Scientist: The target is cobalt-precorrin-6Y C(5)-methyltransferase from Methanobacteriaceae, and the binder is a nanobody. Residues are numbered in order along each chain.

Target sequence: MTKKMNIVGIGPGDREYLTIGALETIENSDVLVGSKRSLEPFDYLDAQMVVLEPRDIPKTVKKAVSYLDDGFNVTILSTGDPGFSGMLKTMQKLSPKTKLNVIPGISSIQLASAKLQIPWDDANLITIHGGRAPTEKLLKELDENKKNIVLPNRHISELAEYLIDHGYSPEHEIIICEKLSYPDEQIVHVTLGEARQMEFGYMCIVVI

Starting binder sequence: EVQLVESGGGLVQAGGSLRLSCVASGISLGSLQLAWYRQPPGNERDWVATIVGPYIAYADSVKGRFTVSRDNAKNTLYLQMNSLEPEDTATYYCWDRNTKIWGQGTLVTVSS

This is the structural model for those sequences.
């Protein structure tokens, strides 16, 4: 029996961005795997809940696969969309032989595009994870005057300082979208010079 | 129609203090992303300070001496200027990044 593991995108936060297909897959699951925050909206279900902690991801994936091998319907919740800084890459790395059923979700990029009314089909999508390679790519794309939508690591101030150090004007404007779809969401228009003095949280999208 | 009107400028001795006000009309202050700029005589406009939501930034030349604040109920942005120096002599403007509207400016002259 070649059961598939569901990987379901649950959107950026607010339940209104949960797709009907995602909800149906979740409600038909025997086992739900995700962060405590991702699982909490589904506490009304009888499914077995498996909390995914960042330090225990490989162990938790192994447990999820074990349930799948035992014949259960297993669903892994992925914030936003599984294919963009989500669980798709993680599952392919940690369990490459597991068959997957991937259900898309609304990415924070799509929500940023909608709220800013900025088309994104010609934008570069860049995820920064702490290495310098993605930041050097951003610098090159900015040199070519291309639109960039960036998932920053955690310190937008450091990104702003880096760009200024590499010749960009402190007056260069950027847009920072914080906690989109949450009650405390905020869209901030600032310059690099301003941003380097500001401490934004980690749930951000930067348009530059 | 959105308008920004600065006031509070004047002549002050070095080491003194002034508080500038920028009153917004035609829109709520809470929906604006506001900054103070200044233009020294014969020079270009220089950024001074920005307040956006809970975030505040200052130019290096004014950090520790100038404080920006706002009062949403009065639709007013403030710039408290302490330990003024002759180099702070300029026309001070408030500006909204969203509407691109400038105020008319208020002159600050710091004598030695």
């Amino acid at each position: 029996m070649t059961k598939k593991m569901n990987i379901v995108g649950i959107g950026p936060g607010d339940r209104e961005y949960l797709t009907i297909g995602a909800l149906e897959t979740i409600e038909n699951s025997d086992v739900l795997v995700g962060s405590k925050r991702s699982l909490e909206p589904f506490d009304y279900l009888d499914a077995q809940m498996v909390v995914l902690e960042p330090r225990d991801i490989p162990k938790t994936v192994k447990k999820a696969v074990s349930y799948l091998d035992d014949g259960f319907n297993v669903t892994i919740l992925s914030t936003g969309d599984p294919g963009f800084s989500g669980m798709l890459k993680t599952m392919q790395k940690l369990s490459p032989k597991t068959k997957l059923n991937v259900i898309p979700g609304i990415s924070s990029i799509q929500l940023a595009s909608a709220k800013l009314q900025i088309p994104w089909d010609d934008a570069n999508l860049i995820t920064i994870h702490g290495g310098r390679a993605p930041t050097e790519k951003l610098l090159k794309e900015l040199d070519e005057n291309k639109k960039n939508i960036v998932l920053p690591n955690r310190h937008i101030s450091e990104l702003a300082e880096y760009l200024i150090d590499h010749g960009y004007s402190p007056e260069h404007e950027i847009i920072i979208c914080e906690k989109l779809s949450y009650p405390d969401e905020q869209i901030v228009h600032v310059t690099l010079g301003e941003a380097r003095q500001m401490e934004f949280g980690y749930m951000c999208i930067v348009v530059i | 129609e959105v308008q920004l009107v600065e006031s509070g400028g004047g002549l002050v001795q070095a080491g003194g203090s002034l508080r500038l006000s920028c009153v917004a009309s035609g829109i709520s202050l809470g929906s604006l992303q506001l900054a103070w700029y200044r233009q020294p005589p014969g020079n270009e406009r220089d950024w001074v300070a920005t307040i956006v939501g809970p975030y505040i930034a200052y130019a290096d030349s004014v950090k520790g001496r100038f404080t920006v604040s706002r009062d949403n109920a009065k639709n007013t942005l403030y710039l408290q200027m302490n330990s003024l120096e002759p180099e702070d002599t300029a026309t001070y403007y408030c500006w909204d990044r969203n509407t691109k509207i400038w105020g008319q400016g208020t002159l600050v002259t710091v004598s030695s």

Structures and outcomes alike are computed: they express how good an interface is predicted to be, and no experiment backs them.

The first variant takes Ala57 to Arg in CDR2 and Lys100 to Met in CDR3. How does it compare with the starting design, our first reference?

Colleague: It is predicted to weaken binding by a large margin, so the reference stays. There, Ala57 packs against the target's Glu194 and Gln197, while Lys100 only grazes Glu173. The variant has no reliable predicted placement. Arg is far bulkier than Ala and may not fit that packed spot, though Met100 could share the blame.

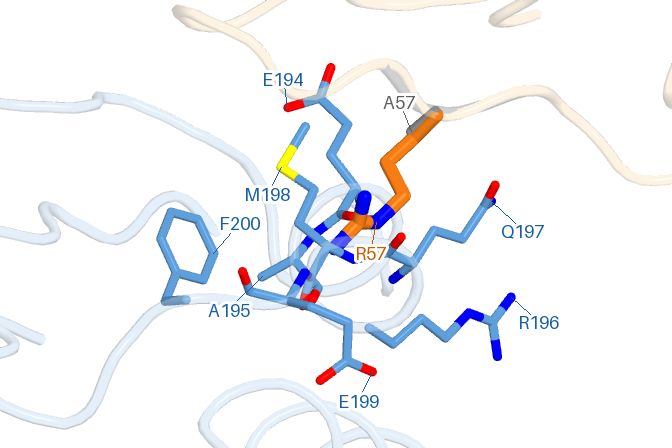
Ala57 (gray) to Arg (orange), laid onto the earlier design's pose, near target Glu194, Gln197 and Met198 (blue). These views use one predicted model apiece and draw its polar contacts as dashes; only those that persist from model to model count as bonds in the text.

Scientist: Next, Pro54 to Val in CDR2, with Asn98 to Asp in CDR3. What happens?

Colleague: A large predicted loss, and neither change is kept. Both original residues sit at the margin: Pro54 lightly touches the target's Gln186, and Asn98 does the same to His189. Contacts that faint don't explain so big a drop, and the variant's own pose is too uncertain to help.

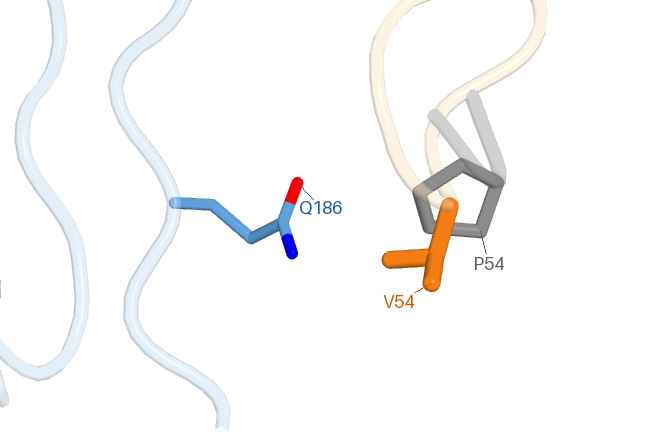
Pro54 to Val, with target Gln186.

Scientist: Now three neighbors in CDR2 together: Ile56 to Arg, Ala57 to Gln and Tyr58 to Ser. Does the reference hold?

Colleague: It does; the variant is predicted to bind far more weakly. In the reference, Ile56 brushes the target's Gln197 and Met198, Ala57 packs on Glu194 and Gln197, and the backbone of Tyr58 hydrogen-bonds to Gln197. With three changes and no dependable pose, the loss can't be pinned on one. Larger polar side chains at 56 and 57 may crowd a close-packed stretch.

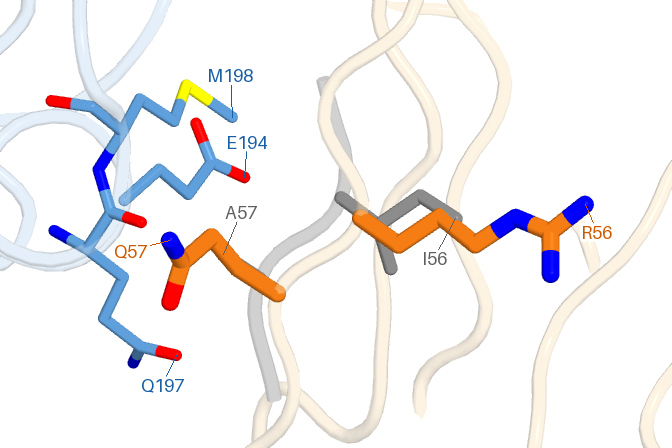
Ile56 to Arg and Ala57 to Gln, laid onto the earlier design's pose, near target Glu194, Gln197 and Met198.

Scientist: What about Tyr55 to Ile, again in CDR2, alongside Lys100 to Asn in CDR3?

Colleague: Binding is predicted to weaken greatly. Tyr55 hydrogen-bonds to the target's Glu178 and packs on Glu178, Met198 and Phe200. Ile could still offer a greasy surface, but it can't hydrogen-bond through its side chain, which may be part of the cost. Asn100 came along too, and the model never settles, so that stays an inference. The starting design remains the reference.

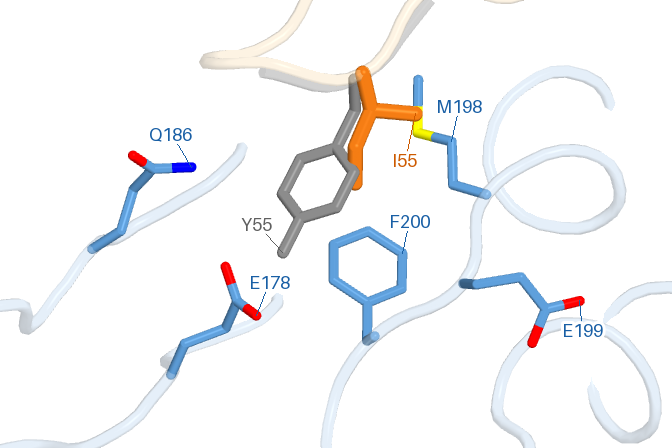
Tyr55 to Ile, laid onto the earlier design's pose, near target Glu178, Met198 and Phe200.

Scientist: Then Thr50 to Asp and Tyr58 to Met, both in CDR2?

Colleague: Another large predicted loss. Thr50 packs on the target's Glu194 and hydrogen-bonds to it. Asp would put a negative charge beside that negative Glu, and repulsion is a plausible reason for the drop. Met58 may contribute, although the reference's contact there comes from the backbone. No trustworthy pose emerges, and the reference is unchanged.

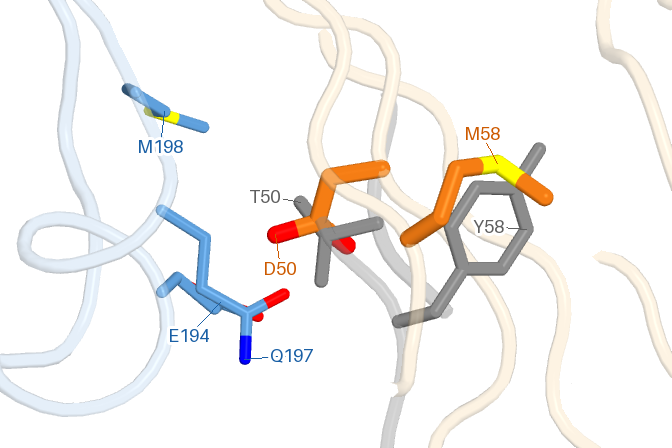
Thr50 to Asp and Tyr58 to Met, near target Glu194, Gln197 and Met198.

Scientist: Position 55 again: Tyr55 to Arg, paired with Arg97 to Gly in CDR3. Which way does this go?

Colleague: This variant is predicted to strengthen binding, and both changes carry forward into a new reference. Arg55 forms a salt bridge with the target's Glu178, hydrogen-bonds to Gln186 and to the backbone of Glu199, and still packs on Met198 and Phe200. Meanwhile Gly97 gives up a salt bridge with Glu194 and contacts with His189, and Gln33 loses its touches on Ile187 and Val188. The positive charge facing Glu178 probably helps, but the two changes weren't separated.

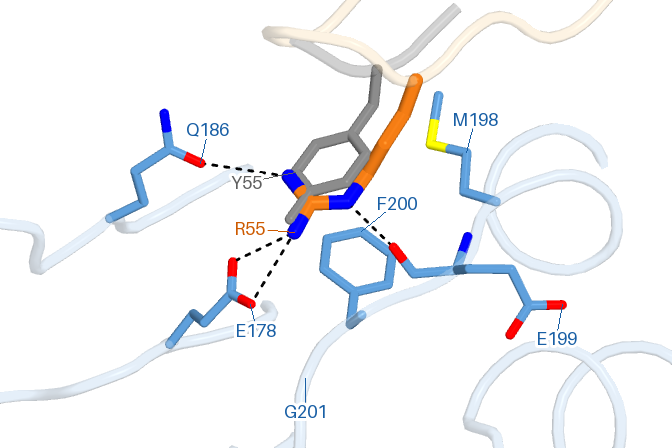
Tyr55 to Arg, near target Glu178, Gln186, Glu199 and Phe200.

Scientist: From that reference, Arg55 to Phe and Ile56 to Tyr. Better or worse?

Colleague: Far worse, by prediction. Phe is uncharged, so it can't keep the salt bridge with Glu178 or the hydrogen bonds to Gln186 and Glu199. Tyr56 replaces an Ile that merely skims Gln197. Losing the polar contacts may matter, but the shaky model can't say which change hurts. Arg55 and Ile56 stay.

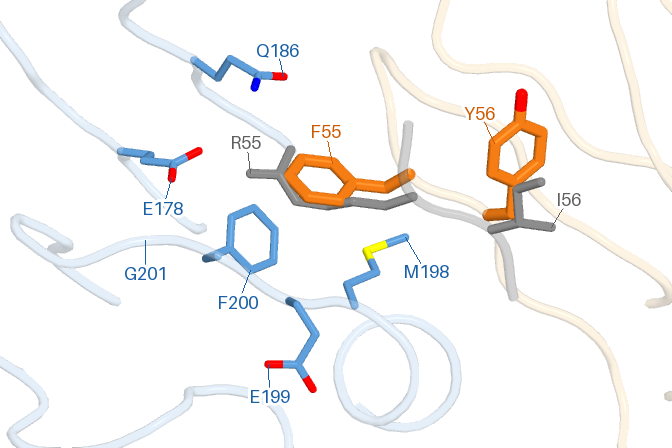
Arg55 to Phe and Ile56 to Tyr, near target Glu178, Gln186 and Phe200.

Scientist: Suppose the charge is kept: Arg55 to Lys, with Ser31 to Asp and Gln33 to Met in CDR1?

Colleague: The predicted loss is still large. Lys keeps the positive charge, so charge alone doesn't rescue this combination. Gln33's side chain hydrogen-bonds to the backbone of the target's His189, something Met can't do, which is one likely cost. Ser31 has no lasting contact to lose. The pose is unreliable, and none of the three changes is adopted.

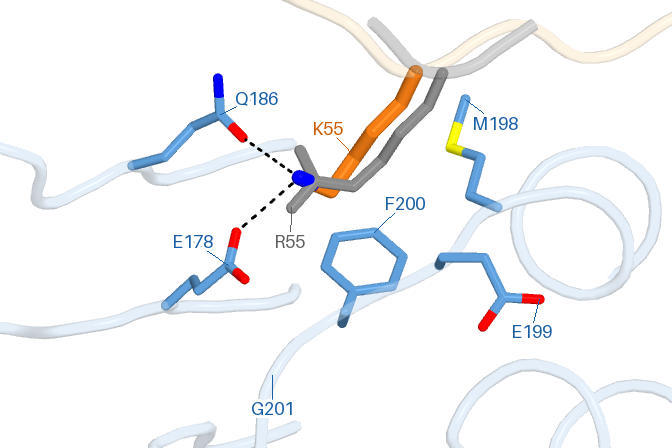
Arg55 to Lys, near target Glu178, Gln186, Met198 and Glu199.

Scientist: Now Ser31 to Gly in CDR1, with Val52 to Thr and Tyr58 to Phe in CDR2?

Colleague: Predicted binding falls sharply, and the reference stands. Val52 packs on the target's Val188 and Met198, a greasy pair, and the more polar Thr may suit them less well. Phe58 should still allow the backbone hydrogen bond to Gln197, so the contacts offer no clear case against it. The variant has no credible docked position.

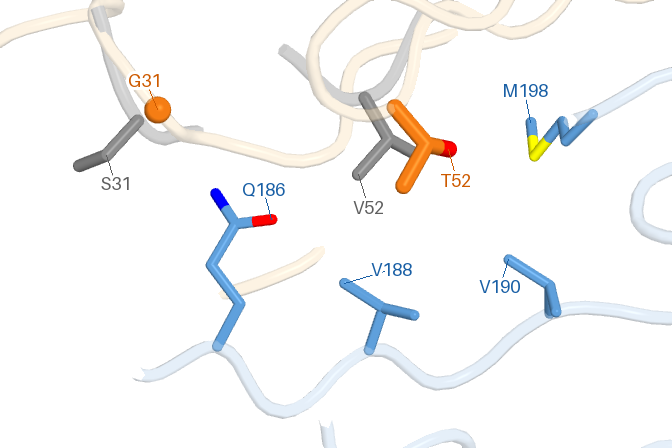
Ser31 to Gly and Val52 to Thr, laid onto the earlier design's pose, near target Val188 and Met198.

Scientist: Arg55 to Thr and Ile56 to His, both in CDR2?

Colleague: This too is a large predicted loss. Thr is small and neutral, so it can't form Arg55's salt bridge with Glu178 and has less reach for Met198 and Phe200. His56 takes over from an Ile with only a glancing touch on Gln197. Either change could be responsible, as the predicted complex is poorly defined. The reference keeps both original residues.

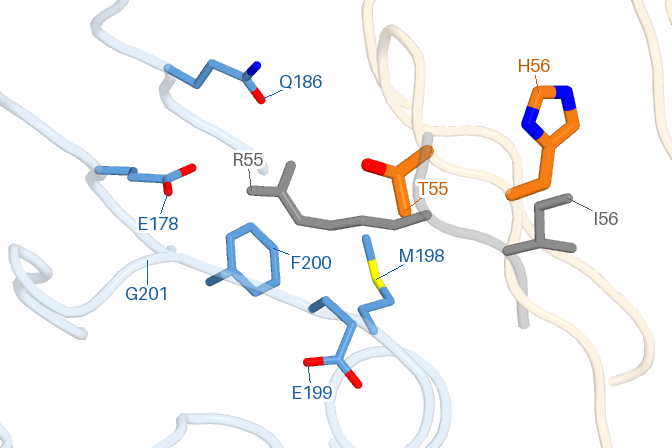
Arg55 to Thr and Ile56 to His, near target Glu178, Met198 and Phe200.

Scientist: And Arg55 to Asn, with Ser31 to His in CDR1?

Colleague: Essentially no predicted change, so the reference stays as it is. Asn55 loses the salt bridge with Glu178, the hydrogen bond to Gln186 and the packing on Phe200. It keeps its packing on Met198 and its hydrogen bond to the backbone of Glu199. His31, like Ser31, has no lasting contact. The salt bridge therefore looks helpful rather than indispensable, unless His31 is quietly compensating.

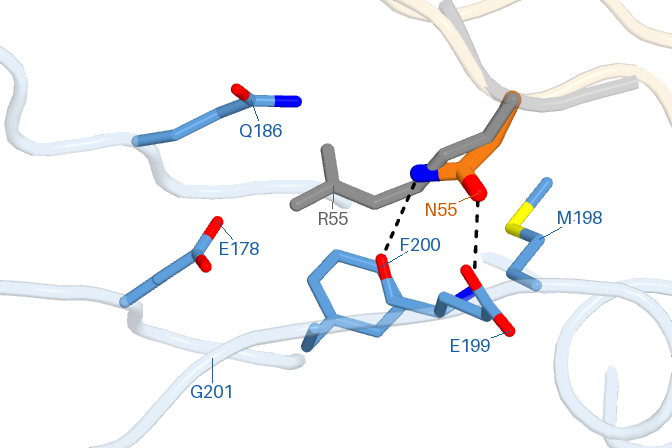
Arg55 to Asn, near target Glu178, Gln186, Met198 and Glu199.

Scientist: Try Arg55 to Gln, then, together with Val52 to Pro?

Colleague: Binding is predicted to weaken greatly. Gln is neutral like Asn, so a missing salt bridge is unlikely to be the whole story. Pro52 may be the larger problem: it stiffens the backbone where Val52 packs on Val188 and Met198. That is only an inference, since the model finds no secure pose. Neither change is taken up.

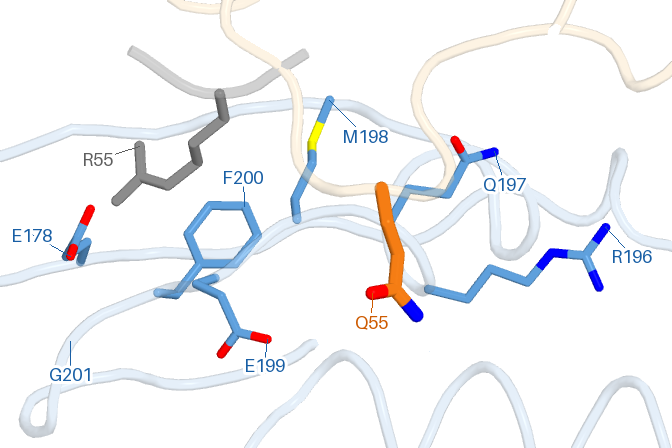
Arg55 to Gln, laid onto the earlier design's pose, near target Glu178, Met198 and Glu199.

Scientist: Next, Ser31 to Lys in CDR1, plus Val52 to Trp and Pro54 to Gly in CDR2?

Colleague: A predicted gain, and all three changes join the reference. Trp52 packs on the target's Val188, Met198 and Phe200 and hydrogen-bonds to Glu178. Gln33 regains packing on Val188, and framework Tyr37 now packs on and hydrogen-bonds to Glu194. In exchange, Thr50 loses Glu194 and Arg55 loses Met198. Lys31 just reaches Gln186, and Gly54 touches nothing steadily. Trp's large aromatic surface likely helps, though the three weren't tested apart.

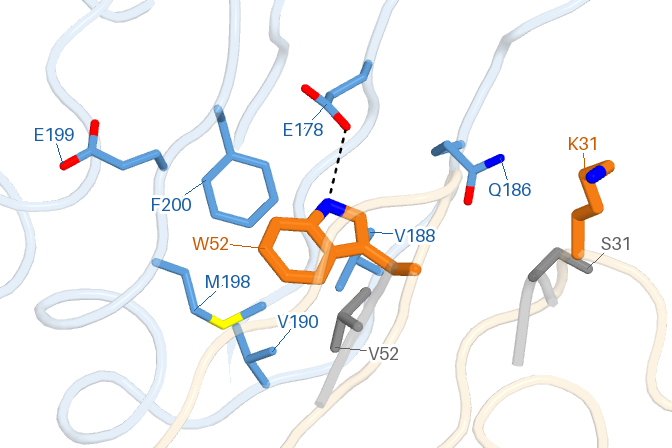
Ser31 to Lys and Val52 to Trp, near target Glu178, Val188, Met198 and Phe200.

Scientist: Two quieter positions: Leu32 to Ser in CDR1 and Ala59 to Asn in CDR2?

Colleague: Binding is predicted to strengthen again, and both changes carry forward. The contacts don't explain why. Position 32 has no steady contact before or after, and Asn59 skims the target's Gln197 just as Ala59 did. Swapping Leu for polar Ser may suit a spot that doesn't touch the target, but that is a guess.

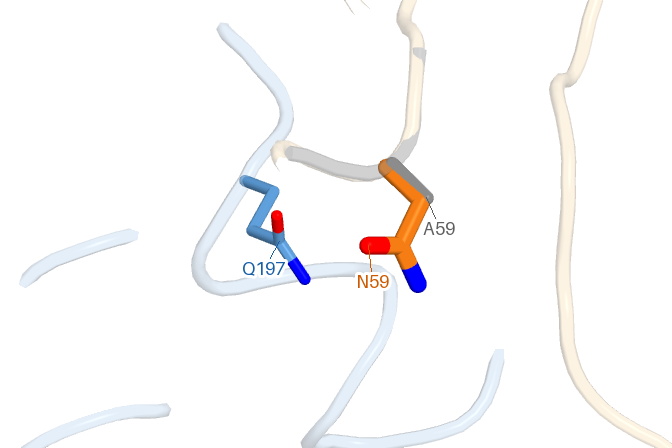
Ala59 to Asn, near target Gln197.

Scientist: What if Trp52 goes back to Val, with Gln33 to Asn in CDR1?

Colleague: That is a large predicted loss, so Trp52 and Gln33 stay. Val52 keeps only the packing on Val188, losing Glu178, Met198 and Phe200. Asn33, one carbon shorter than Gln, is left with a slight touch on His189. The whole pose shifts: Thr50 regains Glu194 and Arg55 regains Gln186, while Tyr37 lets go of Glu194. Less side chain at both positions probably means less grip, but their shares can't be split.

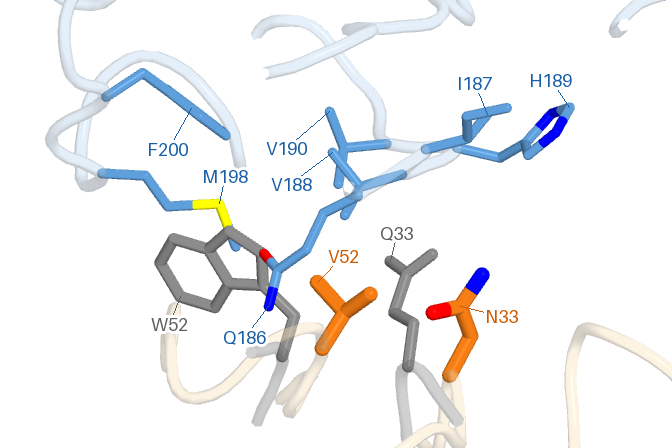
Trp52 to Val and Gln33 to Asn, near target Val188, His189, Met198 and Phe200.

Scientist: Tyr58 to Glu and Asn59 to Thr, side by side in CDR2?

Colleague: Predicted binding drops steeply. In the reference both residues make only light contact with the target's Gln197, so the contacts don't account for the size of the fall. Glu58 does bring a negative charge close to an acidic part of the target, which may be unfavorable. The pose can't be trusted, and the reference is unchanged.

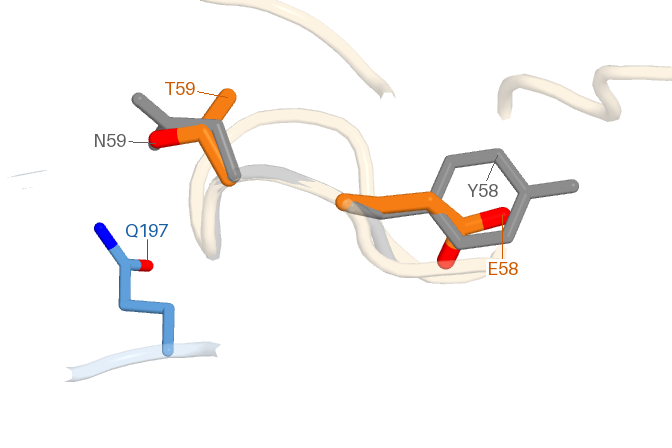
Tyr58 to Glu and Asn59 to Thr, laid onto the earlier design's pose, near target Gln197.

Scientist: Finally, Trp52 to Ile in CDR2 and Trp95 to Gln in CDR3?

Colleague: A large predicted loss once more. Ile52 still packs on Val188 and Met198 but gives up Phe200 and the hydrogen bond to Glu178. Gln95 loses Trp95's packing on His189. The pose shifts as well, costing Tyr37 its hold on Glu194, even as Thr50 regains that residue. Losing two broad aromatic surfaces at once is a reasonable explanation, without saying which matters more.

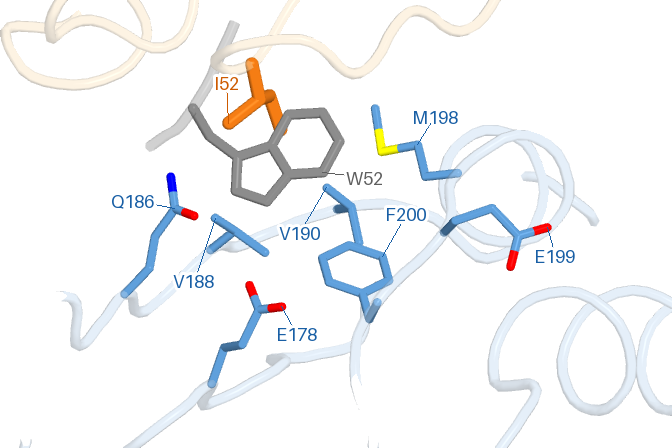
Trp52 to Ile, near target Glu178, Val188, Met198 and Phe200.

Scientist: So which design ends up best, and how does it differ from the start?

Colleague: The reference from the Leu32 to Ser and Ala59 to Asn variant. It carries Lys31, Ser32, Trp52, Gly54, Arg55, Asn59 and Gly97, and is predicted to bind much better than the starting design, with moderate confidence in its interface.

Final binder sequence: EVQLVESGGGLVQAGGSLRLSCVASGISLGKSQLAWYRQPPGNERDWVATIWGGRIAYNDSVKGRFTVSRDNAKNTLYLQMNSLEPEDTATYYCWDGNTKIWGQGTLVTVSS

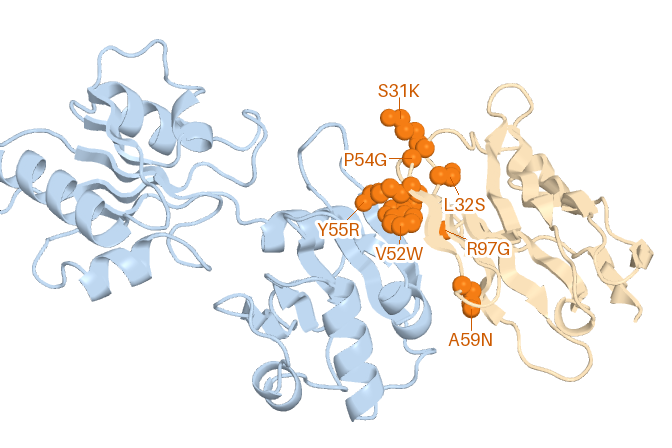
The whole final complex, target pale blue and binder pale orange, with side chains that differ from the start as orange spheres.

Scientist: What does this target want from a binder?

Colleague: The predictions favor a large aromatic at 52, where Trp covers Val188, Met198 and Phe200 and reaches Glu178. Val and Ile gave that up in losing variants, though each had a partner change. At 55 they favor Arg, which pairs with Glu178. Asn held level there, while Ile, Phe, Lys, Thr and Gln all appeared in losing combinations.

They also favor keeping Gln33 for His189 and Val188, Trp95 for His189, and Tyr37 for Glu194. Small Ala57 looks worth keeping, since Arg and Gln both came with losses. Tyr58 is best left alone, although its contacts don't show why.

As for what to avoid, adding acid near Glu178, Glu194 and Glu199 looks risky: every variant that introduced Asp or Glu lost, always with other changes present. Position 97 doesn't seem to need its Arg, as the gain with Gly97 came despite a lost salt bridge. The benefits at 31, 32, 54 and 59 came in groups and remain unexplained.